# Binder design against a Caulobacteraceae DUF4844 domain-containing protein

The surface that the binder covers lies toward the C-terminus of this DUF4844 domain-containing protein from Caulobacteraceae. It includes an acidic helix face, a short polar loop and a second helix with exposed hydrophobic side chains. All structures and outcomes here are computed, so they remain predictions untested by experiment.

Target sequence: MESYLIDPPADVIQRLDDLLATPKFAADGVLYSGIGDQVAREAAEAIVNAAIAKVRDIIGEPTNSTTVLEIFKAGLQRLDLMDTEDRERAACHIEEIMDCIGLESSQGLLNAFVYGFDVSDLAP

Starting design, a 70-residue minibinder: QTPSQQMFNNLFNRLEELLKLARAGKITEEEKAEYEKGLKRIRAFAAPNQTEYLALLAMYEQAWKEAMGQ

Predicted structure:
């Protein structure tokens, strides 16, 4: 796993705050139907929001890429019982965090989460 | 082919379609954004050992620079 310091954009905090405010796992009116059960949707949203908040807490200081990927891994482990469509949407939300902070590769984490089985072991 | 392979193949097929539109001067702004998002998604998902997908990604990145006038 490659380790390097993330070089975030100057407005990274604003981008993360905007992302925190965006509903997660809601129907998008196109392909994704959303998590229908409100309690389940809010619980899943809270897991993604916790990952965003943890990244926000550290990204103002020099931050290693592997530290962020560990935050993502911990969050995704809590979503490991989702079906494929919801796992794909969770991965989309993680991609949005990556874009906010300038992280280009999950080093196989997203592939394993959506198409593998257990994110606790990311050996390719 | 596995679901992961299907996802990558679908993304690369779509990039090829969009690249043809770009080279023909028929690509919309929305379609340009779709191409760039596709590149980012492939980069985000590809594992380090999927060297053939990473090589294809590099080809579509270079072709895009050329089609957009670098």
């Amino acid at each position: 796993m490659e380790s390097y310091l993330i070089d975030p954009p100057a407005d990274v905090i604003q981008r993360l705050d905007d992302l925190l405010a965006t509903p997660k796992f809601a129907a998008d009116g196109v392909l994704y139907s959303g998590i229908g059960d409100q309690v389940a949707r809010e619980a899943a949203e809270a897991i993604v929001n916790a990952a965003i908040a943890k990244v926000r807490d550290i990204i103002g200081e020099p931050t290693n890429s592997t530290t962020v990927l560990e935050i993502f891994k911990a969050g995704l482990q809590r979503l490991d019982l989702m079906d494929t469509e919801d796992r794909e949407r969770a991965a989309c939300h993680i991609e949005e965090i990556m874009d906010c902070i300038g992280l280009e590769s999950s080093q196989g984490l997203l592939n394993a989460f959506v198409y593998g089985f257990d994110v606790s072991d990311l050996a390719p | 082919q596995t679901p992961s392979q299907q996802m990558f193949n679908n993304l690369f097929n779509r990039l090829e379609e969009l690249l043809k539109l770009a080279r023909a001067g028929k690509i919309t702004e929305e379609e340009k954004a779709e191409y760039e998002k596709g590149l980012k998604r492939i980069r985000a998902f590809a594992a380090p050992n999927q060297t053939e997908y990473l090589a294809l990604l590099a080809m579509y990145e270079q072709a895009w620079k050329e089609a957009m006038g670098q």

The binder's first helix rests against target Tyr115. Its second helix and the following loop run past target Glu95 and Asp99 and along the loop from Glu104 to Gly108. Each trial edits the running best, initially the starting design, and is compared with it.

## The binder's second helix and adjoining loop

Trial 1 changes Arg41 to His and Ala46 to Gly. The arginine packs against target Glu95 and forms a salt bridge with it, while the alanine only grazes target Ser105 and Gly108. Predicted affinity falls sharply. The variant has no reliable docking position. Histidine is shorter and mostly uncharged, and glycine loosens the backbone, so either could be responsible.

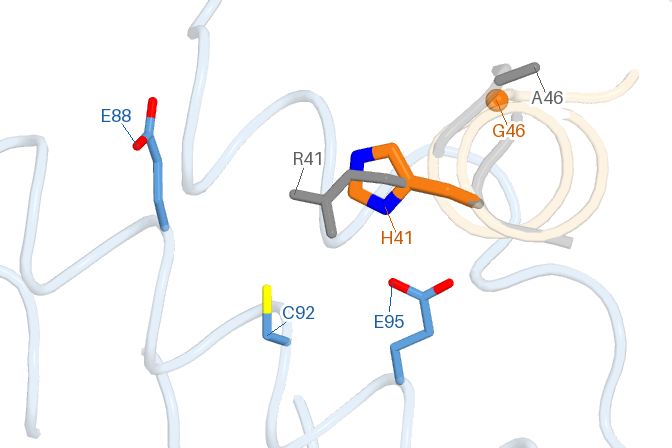
Arg41 to His and Ala46 to Gly near target Glu88, Cys92 and Glu95, with old side chains gray, new ones orange and target residues blue. Each close-up shows one of several predicted models, with close polar atoms joined by dashes; some don't hold up in repeat predictions, and the text doesn't count them.

Trial 2 combines Ala44 to Gly with Pro48 to Val. Ala44 touches target Met98 and hydrogen-bonds through its backbone to Glu104 and Ser106; Pro48 rests on target Gln107. The pair is predicted to be very damaging. No clear binding mode emerges, perhaps because both edits add flexibility where the backbone must match the target's loop.

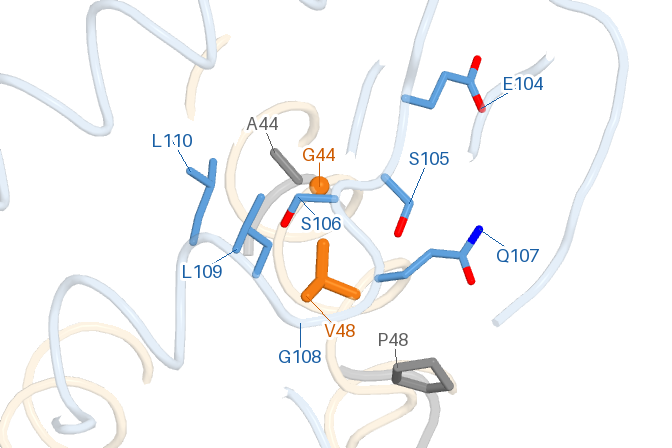
Ala44 to Gly and Pro48 to Val beside target residues Glu104 through Leu110.

In trial 3, Phe45 to Leu accompanies Gln50 to Asp. The phenylalanine nestles among target Ala91, Glu95, Leu110, Asn111, Val114 and Tyr115, and the glutamine hydrogen-bonds to Asn111. Computed binding goes down steeply. The placement becomes uncertain: leucine may underfill the pocket, or aspartate may suit this acidic target poorly.

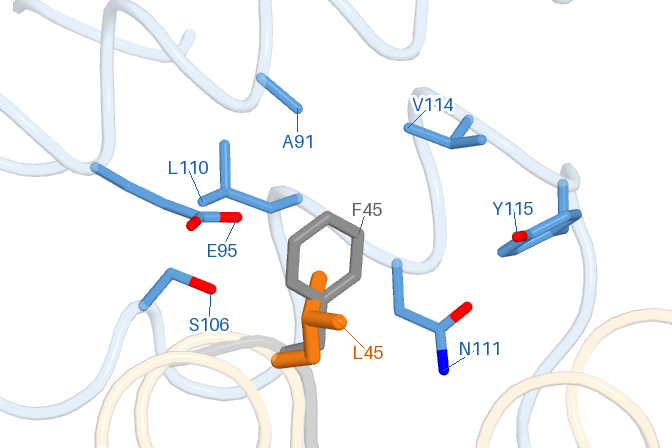
Phe45 to Leu among target Glu95, Leu110, Asn111, Val114 and Tyr115.

Trial 4 changes Asn49 to Glu, at a loop position with no lasting target contact. The edit is predicted to be tolerated, with essentially no change, and is not kept. Glutamate finds no steady partner either, which probably explains the indifference, although binder Phe45 loses touch with target Ala91.

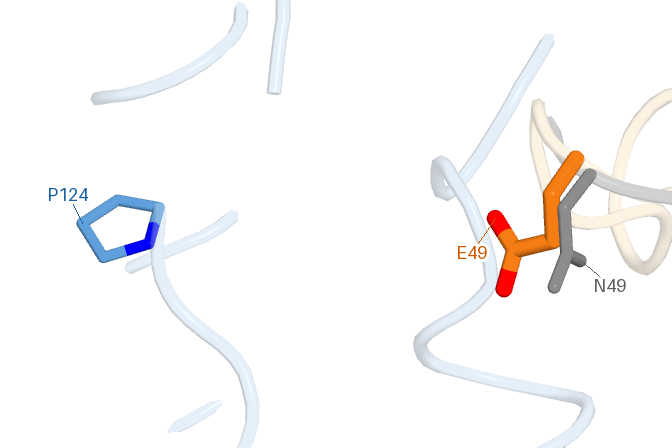
Asn49 to Glu near target Pro124.

Trial 5 makes one edit, Ala44 to Tyr, where the binder meets target Met98 and the Glu104 and Ser106 backbone. This variant is predicted to bind far more weakly. It has no dependable docked arrangement. Backbone hydrogen bonds require a close approach, which a bulky ring probably obstructs.

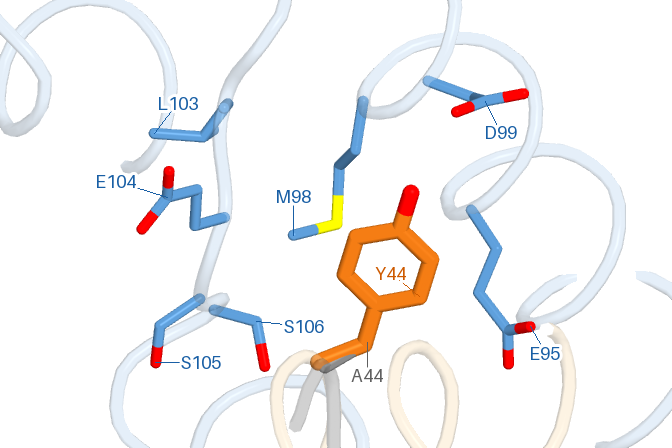
Ala44 to Tyr near target Met98, Asp99, Glu104 and Ser106.

Trial 6 pairs Arg41 to Ala with Phe45 to Leu, altering the partner of target Glu95 and the ring beside Leu110 and Val114. Predicted affinity falls a long way. The complex is left ill-defined. Losing the charge and shrinking the hydrophobic side chain are both plausible causes.

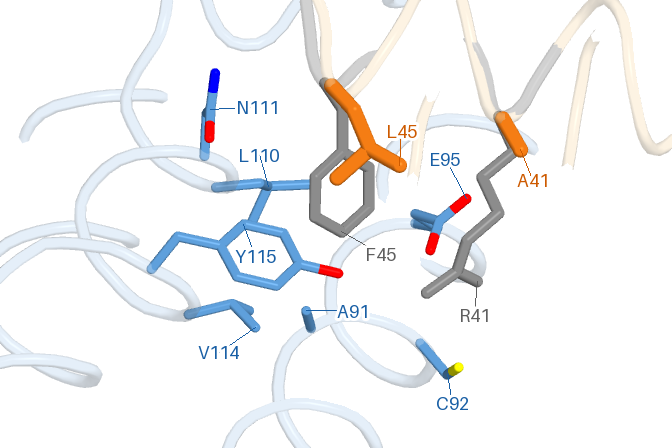
Arg41 to Ala and Phe45 to Leu with target Glu95, Leu110, Val114 and Tyr115.

Trial 7 edits the same salt bridge and pocket with Arg41 to Gln and Phe45 to His. The combination is predicted to be severely damaging. Again the binder cannot be placed reliably. Glutamine lacks the positive charge and histidine offers a smaller, more polar ring, but their effects cannot be separated.

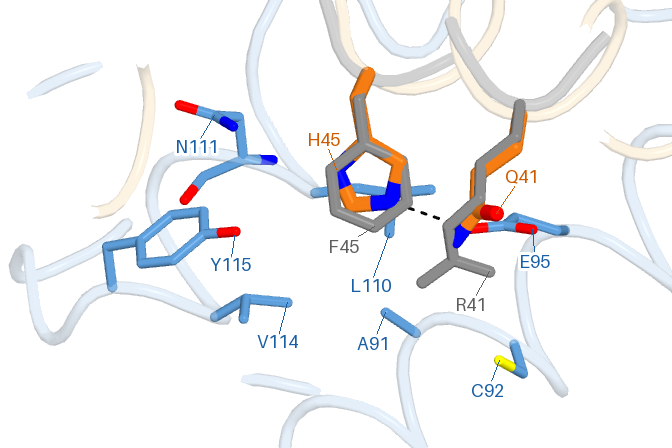
Arg41 to Gln and Phe45 to His with target Glu95, Leu110, Asn111 and Tyr115.

## The binder's first helix

Trial 8 changes Met7 to Gln, replacing a side chain that lies against target Tyr115. Computed binding goes down. Glutamine still touches the tyrosine and adds a hydrogen bond to it, while binder Gln50 loses its bond to target Asn111. The new bond probably fails to repay the cost of shielding a polar amide from water.

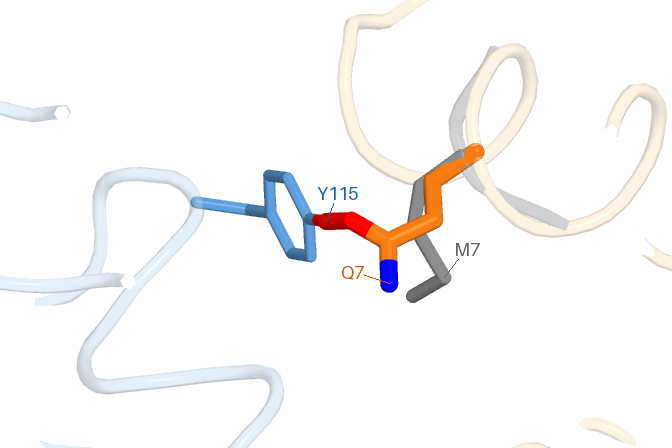
Met7 to Gln beside target Tyr115.

Trial 9 changes Phe8 to Asp, where the ring only brushes target Asn111. The design is predicted to bind much more weakly. Aspartate makes glancing contact with target Tyr115, and binder Phe45 stops packing against Asn111. Such small shifts hardly explain the loss; Phe8 may support the binder's own fold, or the added charge may be unwelcome.

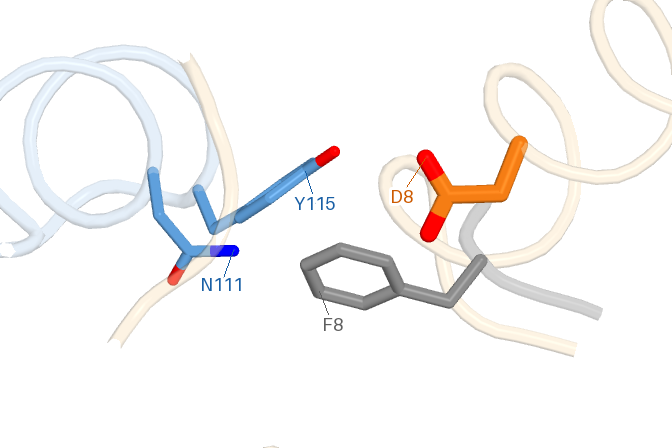
Phe8 to Asp near target Asn111 and Tyr115.

## Around target Gln107 and Gly108

Trial 10 changes Pro48 to His, at the contact with target Gln107. Predicted affinity falls heavily. No trustworthy pose remains. Since the valine variant also fared badly, albeit with a second edit, proline's rigid ring plausibly holds the binder's loop in shape.

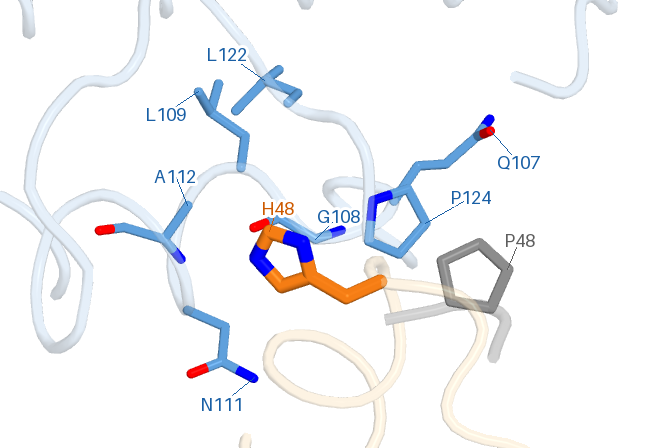
Pro48 to His near target Gln107, Gly108 and Asn111.

Trial 11 changes Ala47 to Tyr. The alanine only skims target Gln107, Gly108 and Asn111. The edit is predicted to be highly advantageous, and the variant becomes the running best. Tyrosine packs against target Gly108, Asn111 and Leu122. Binder Phe45 gains a backbone hydrogen bond to Asn111 but leaves Ala91, and Gln50 gives up its bond to Asn111. Glycine's lack of a side chain likely leaves room for the ring to cover surface that alanine cannot reach.

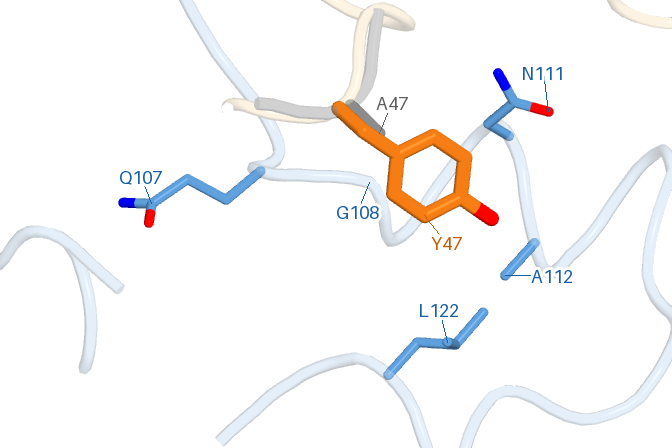
Ala47 to Tyr with target Gly108, Asn111 and Leu122.

## Target Glu95 and the edges of the interface

Trial 12 changes Arg41 to Leu alone, at the salt bridge with target Glu95. Computed binding goes down drastically. The binder has no settled position, even with Tyr47 present. Leucine can pack but cannot pair with a carboxylate, which suggests that arginine's charge and reach matter.

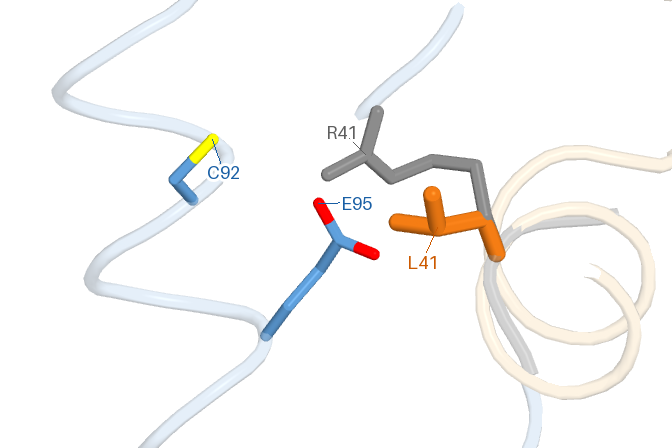
Arg41 to Leu near target Cys92 and Glu95.

Trial 13 changes Thr2 to Ser, at a position with no consistent target contact. Predicted affinity stays about level, so threonine is retained. Serine makes only faint contact with target Asp118 and Asp121, apparently too little to matter.

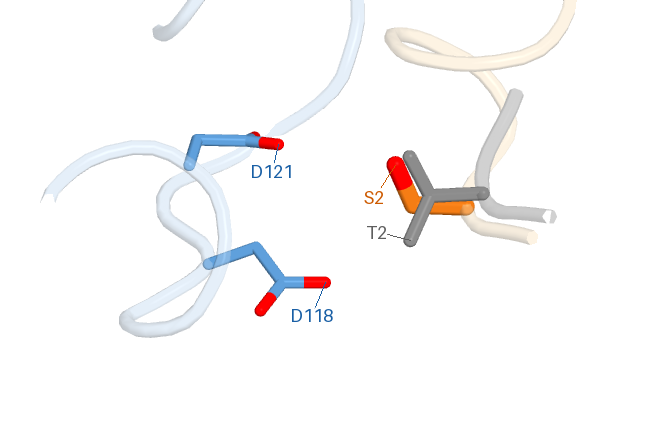
Thr2 to Ser near target Asp118 and Asp121.

Trial 14 combines Lys37 to Gln with Tyr47 to Ala. The lysine has no steady partner on the target, whereas the tyrosine covers Gly108, Asn111 and Leu122. This design is predicted to bind far more weakly. Gln37 stays clear of the target and Ala47 just grazes Gln107 and Gly108. Binder Gln50 regains its hydrogen bond to target Asn111 as Phe45 loses its own. The result mirrors trial 11, so the missing ring is the likely cause.

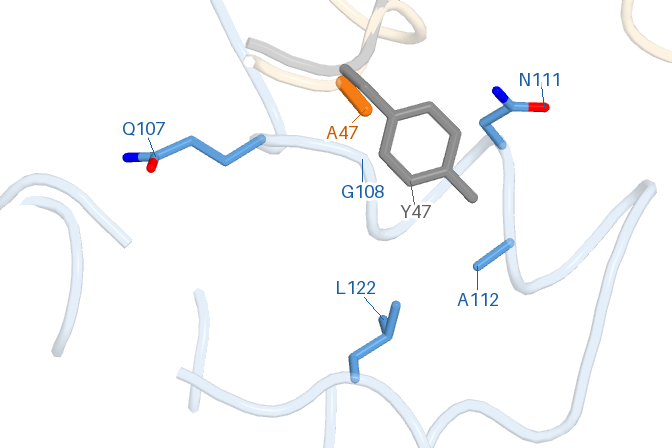
Tyr47 to Ala with target Gln107, Gly108, Asn111 and Leu122.

Trial 15 pairs Arg41 to Ile with Ala44 to Ser, at the Glu95 salt bridge and the backbone bonds to target Glu104 and Ser106. Together they are predicted to be very damaging. The docking is unresolved. Losing arginine could suffice, given trial 12, so serine's own effect is unknown.

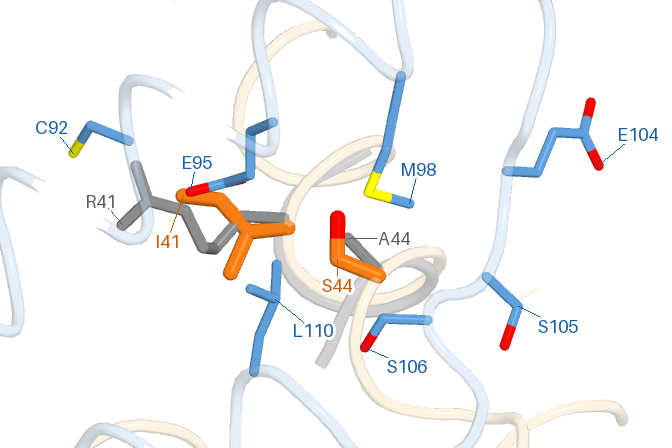
Arg41 to Ile and Ala44 to Ser near target Glu95, Met98, Glu104 and Ser106.

## Around target Asp121 and Leu122

Trial 16 makes Asn9 to Ser and Tyr47 to Leu. Asn9 has no stable target contact, while Tyr47 spans Gly108, Asn111 and Leu122. Predicted affinity falls. Ser9 remains uninvolved, and leucine keeps the Gly108 and Asn111 contacts but misses Leu122. Its shorter reach is the probable reason, though the edits are not tested apart.

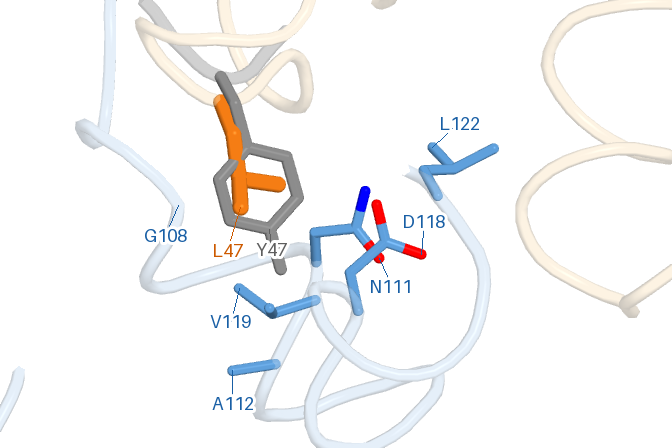
Tyr47 to Leu with target Gly108, Asn111 and Leu122.

Trial 17 combines Lys26 to Glu with Asn49 to Glu, two loop positions lacking steady target contacts. Computed binding goes up, and both edits enter the running best. Glu26 stays off the target and Glu49 lightly touches Leu122. Binder Thr2 now packs against and hydrogen-bonds to target Asp121, and Gln50 bonds to that residue's backbone. A small repositioning may be responsible. Asn49 to Glu was neutral before Tyr47 arrived, so neither edit can take the credit alone.

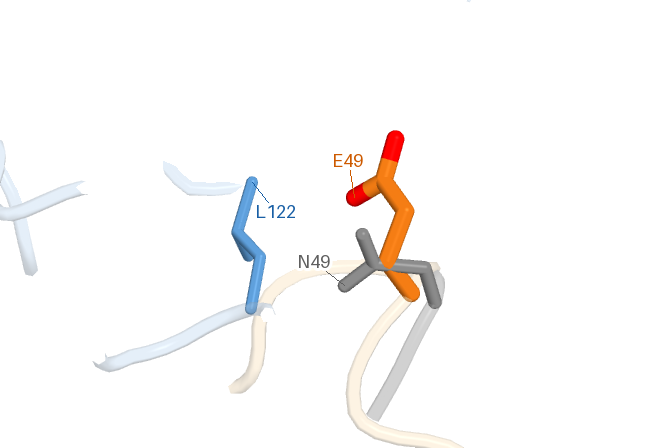
Asn49 to Glu beside target Leu122.

## What the target wants from a binder

The best design carries Lys26 to Glu, Ala47 to Tyr and Asn49 to Glu. It is predicted to bind far more tightly than the starting design, with a well-defined interface in which Tyr47 also touches target Phe117.

Final design: QTPSQQMFNNLFNRLEELLKLARAGEITEEEKAEYEKGLKRIRAFAYPEQTEYLALLAMYEQAWKEAMGQ

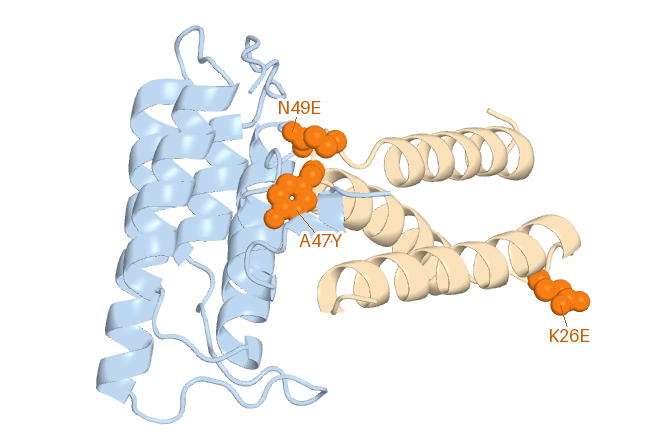
The final complex, with the target pale blue, the binder pale orange and side chains that differ from the start as orange spheres.

The predictions favor a long, positive side chain at binder position 41 to meet target Glu95, and a large aromatic at 47 reaching from target Gly108 and Asn111 to Leu122. They favor a small residue at 44, where alanine lets the backbone bond to target Glu104 and Ser106, and proline at 48 against target Gln107. Binder Phe45 is worth keeping in the pocket by target Leu110, Val114 and Tyr115, although it is never edited alone. Binder Lys40 pairs with target Asp99 but is untested.

In the first helix, the predictions favor the hydrophobic Met7 and Phe8. Binder positions 2 and 49 accept the substitutions tried. The changes to avoid are losing the charge at 41, adding bulk at 44, shrinking 47, replacing Pro48 and putting polar or acidic side chains at 7 or 8.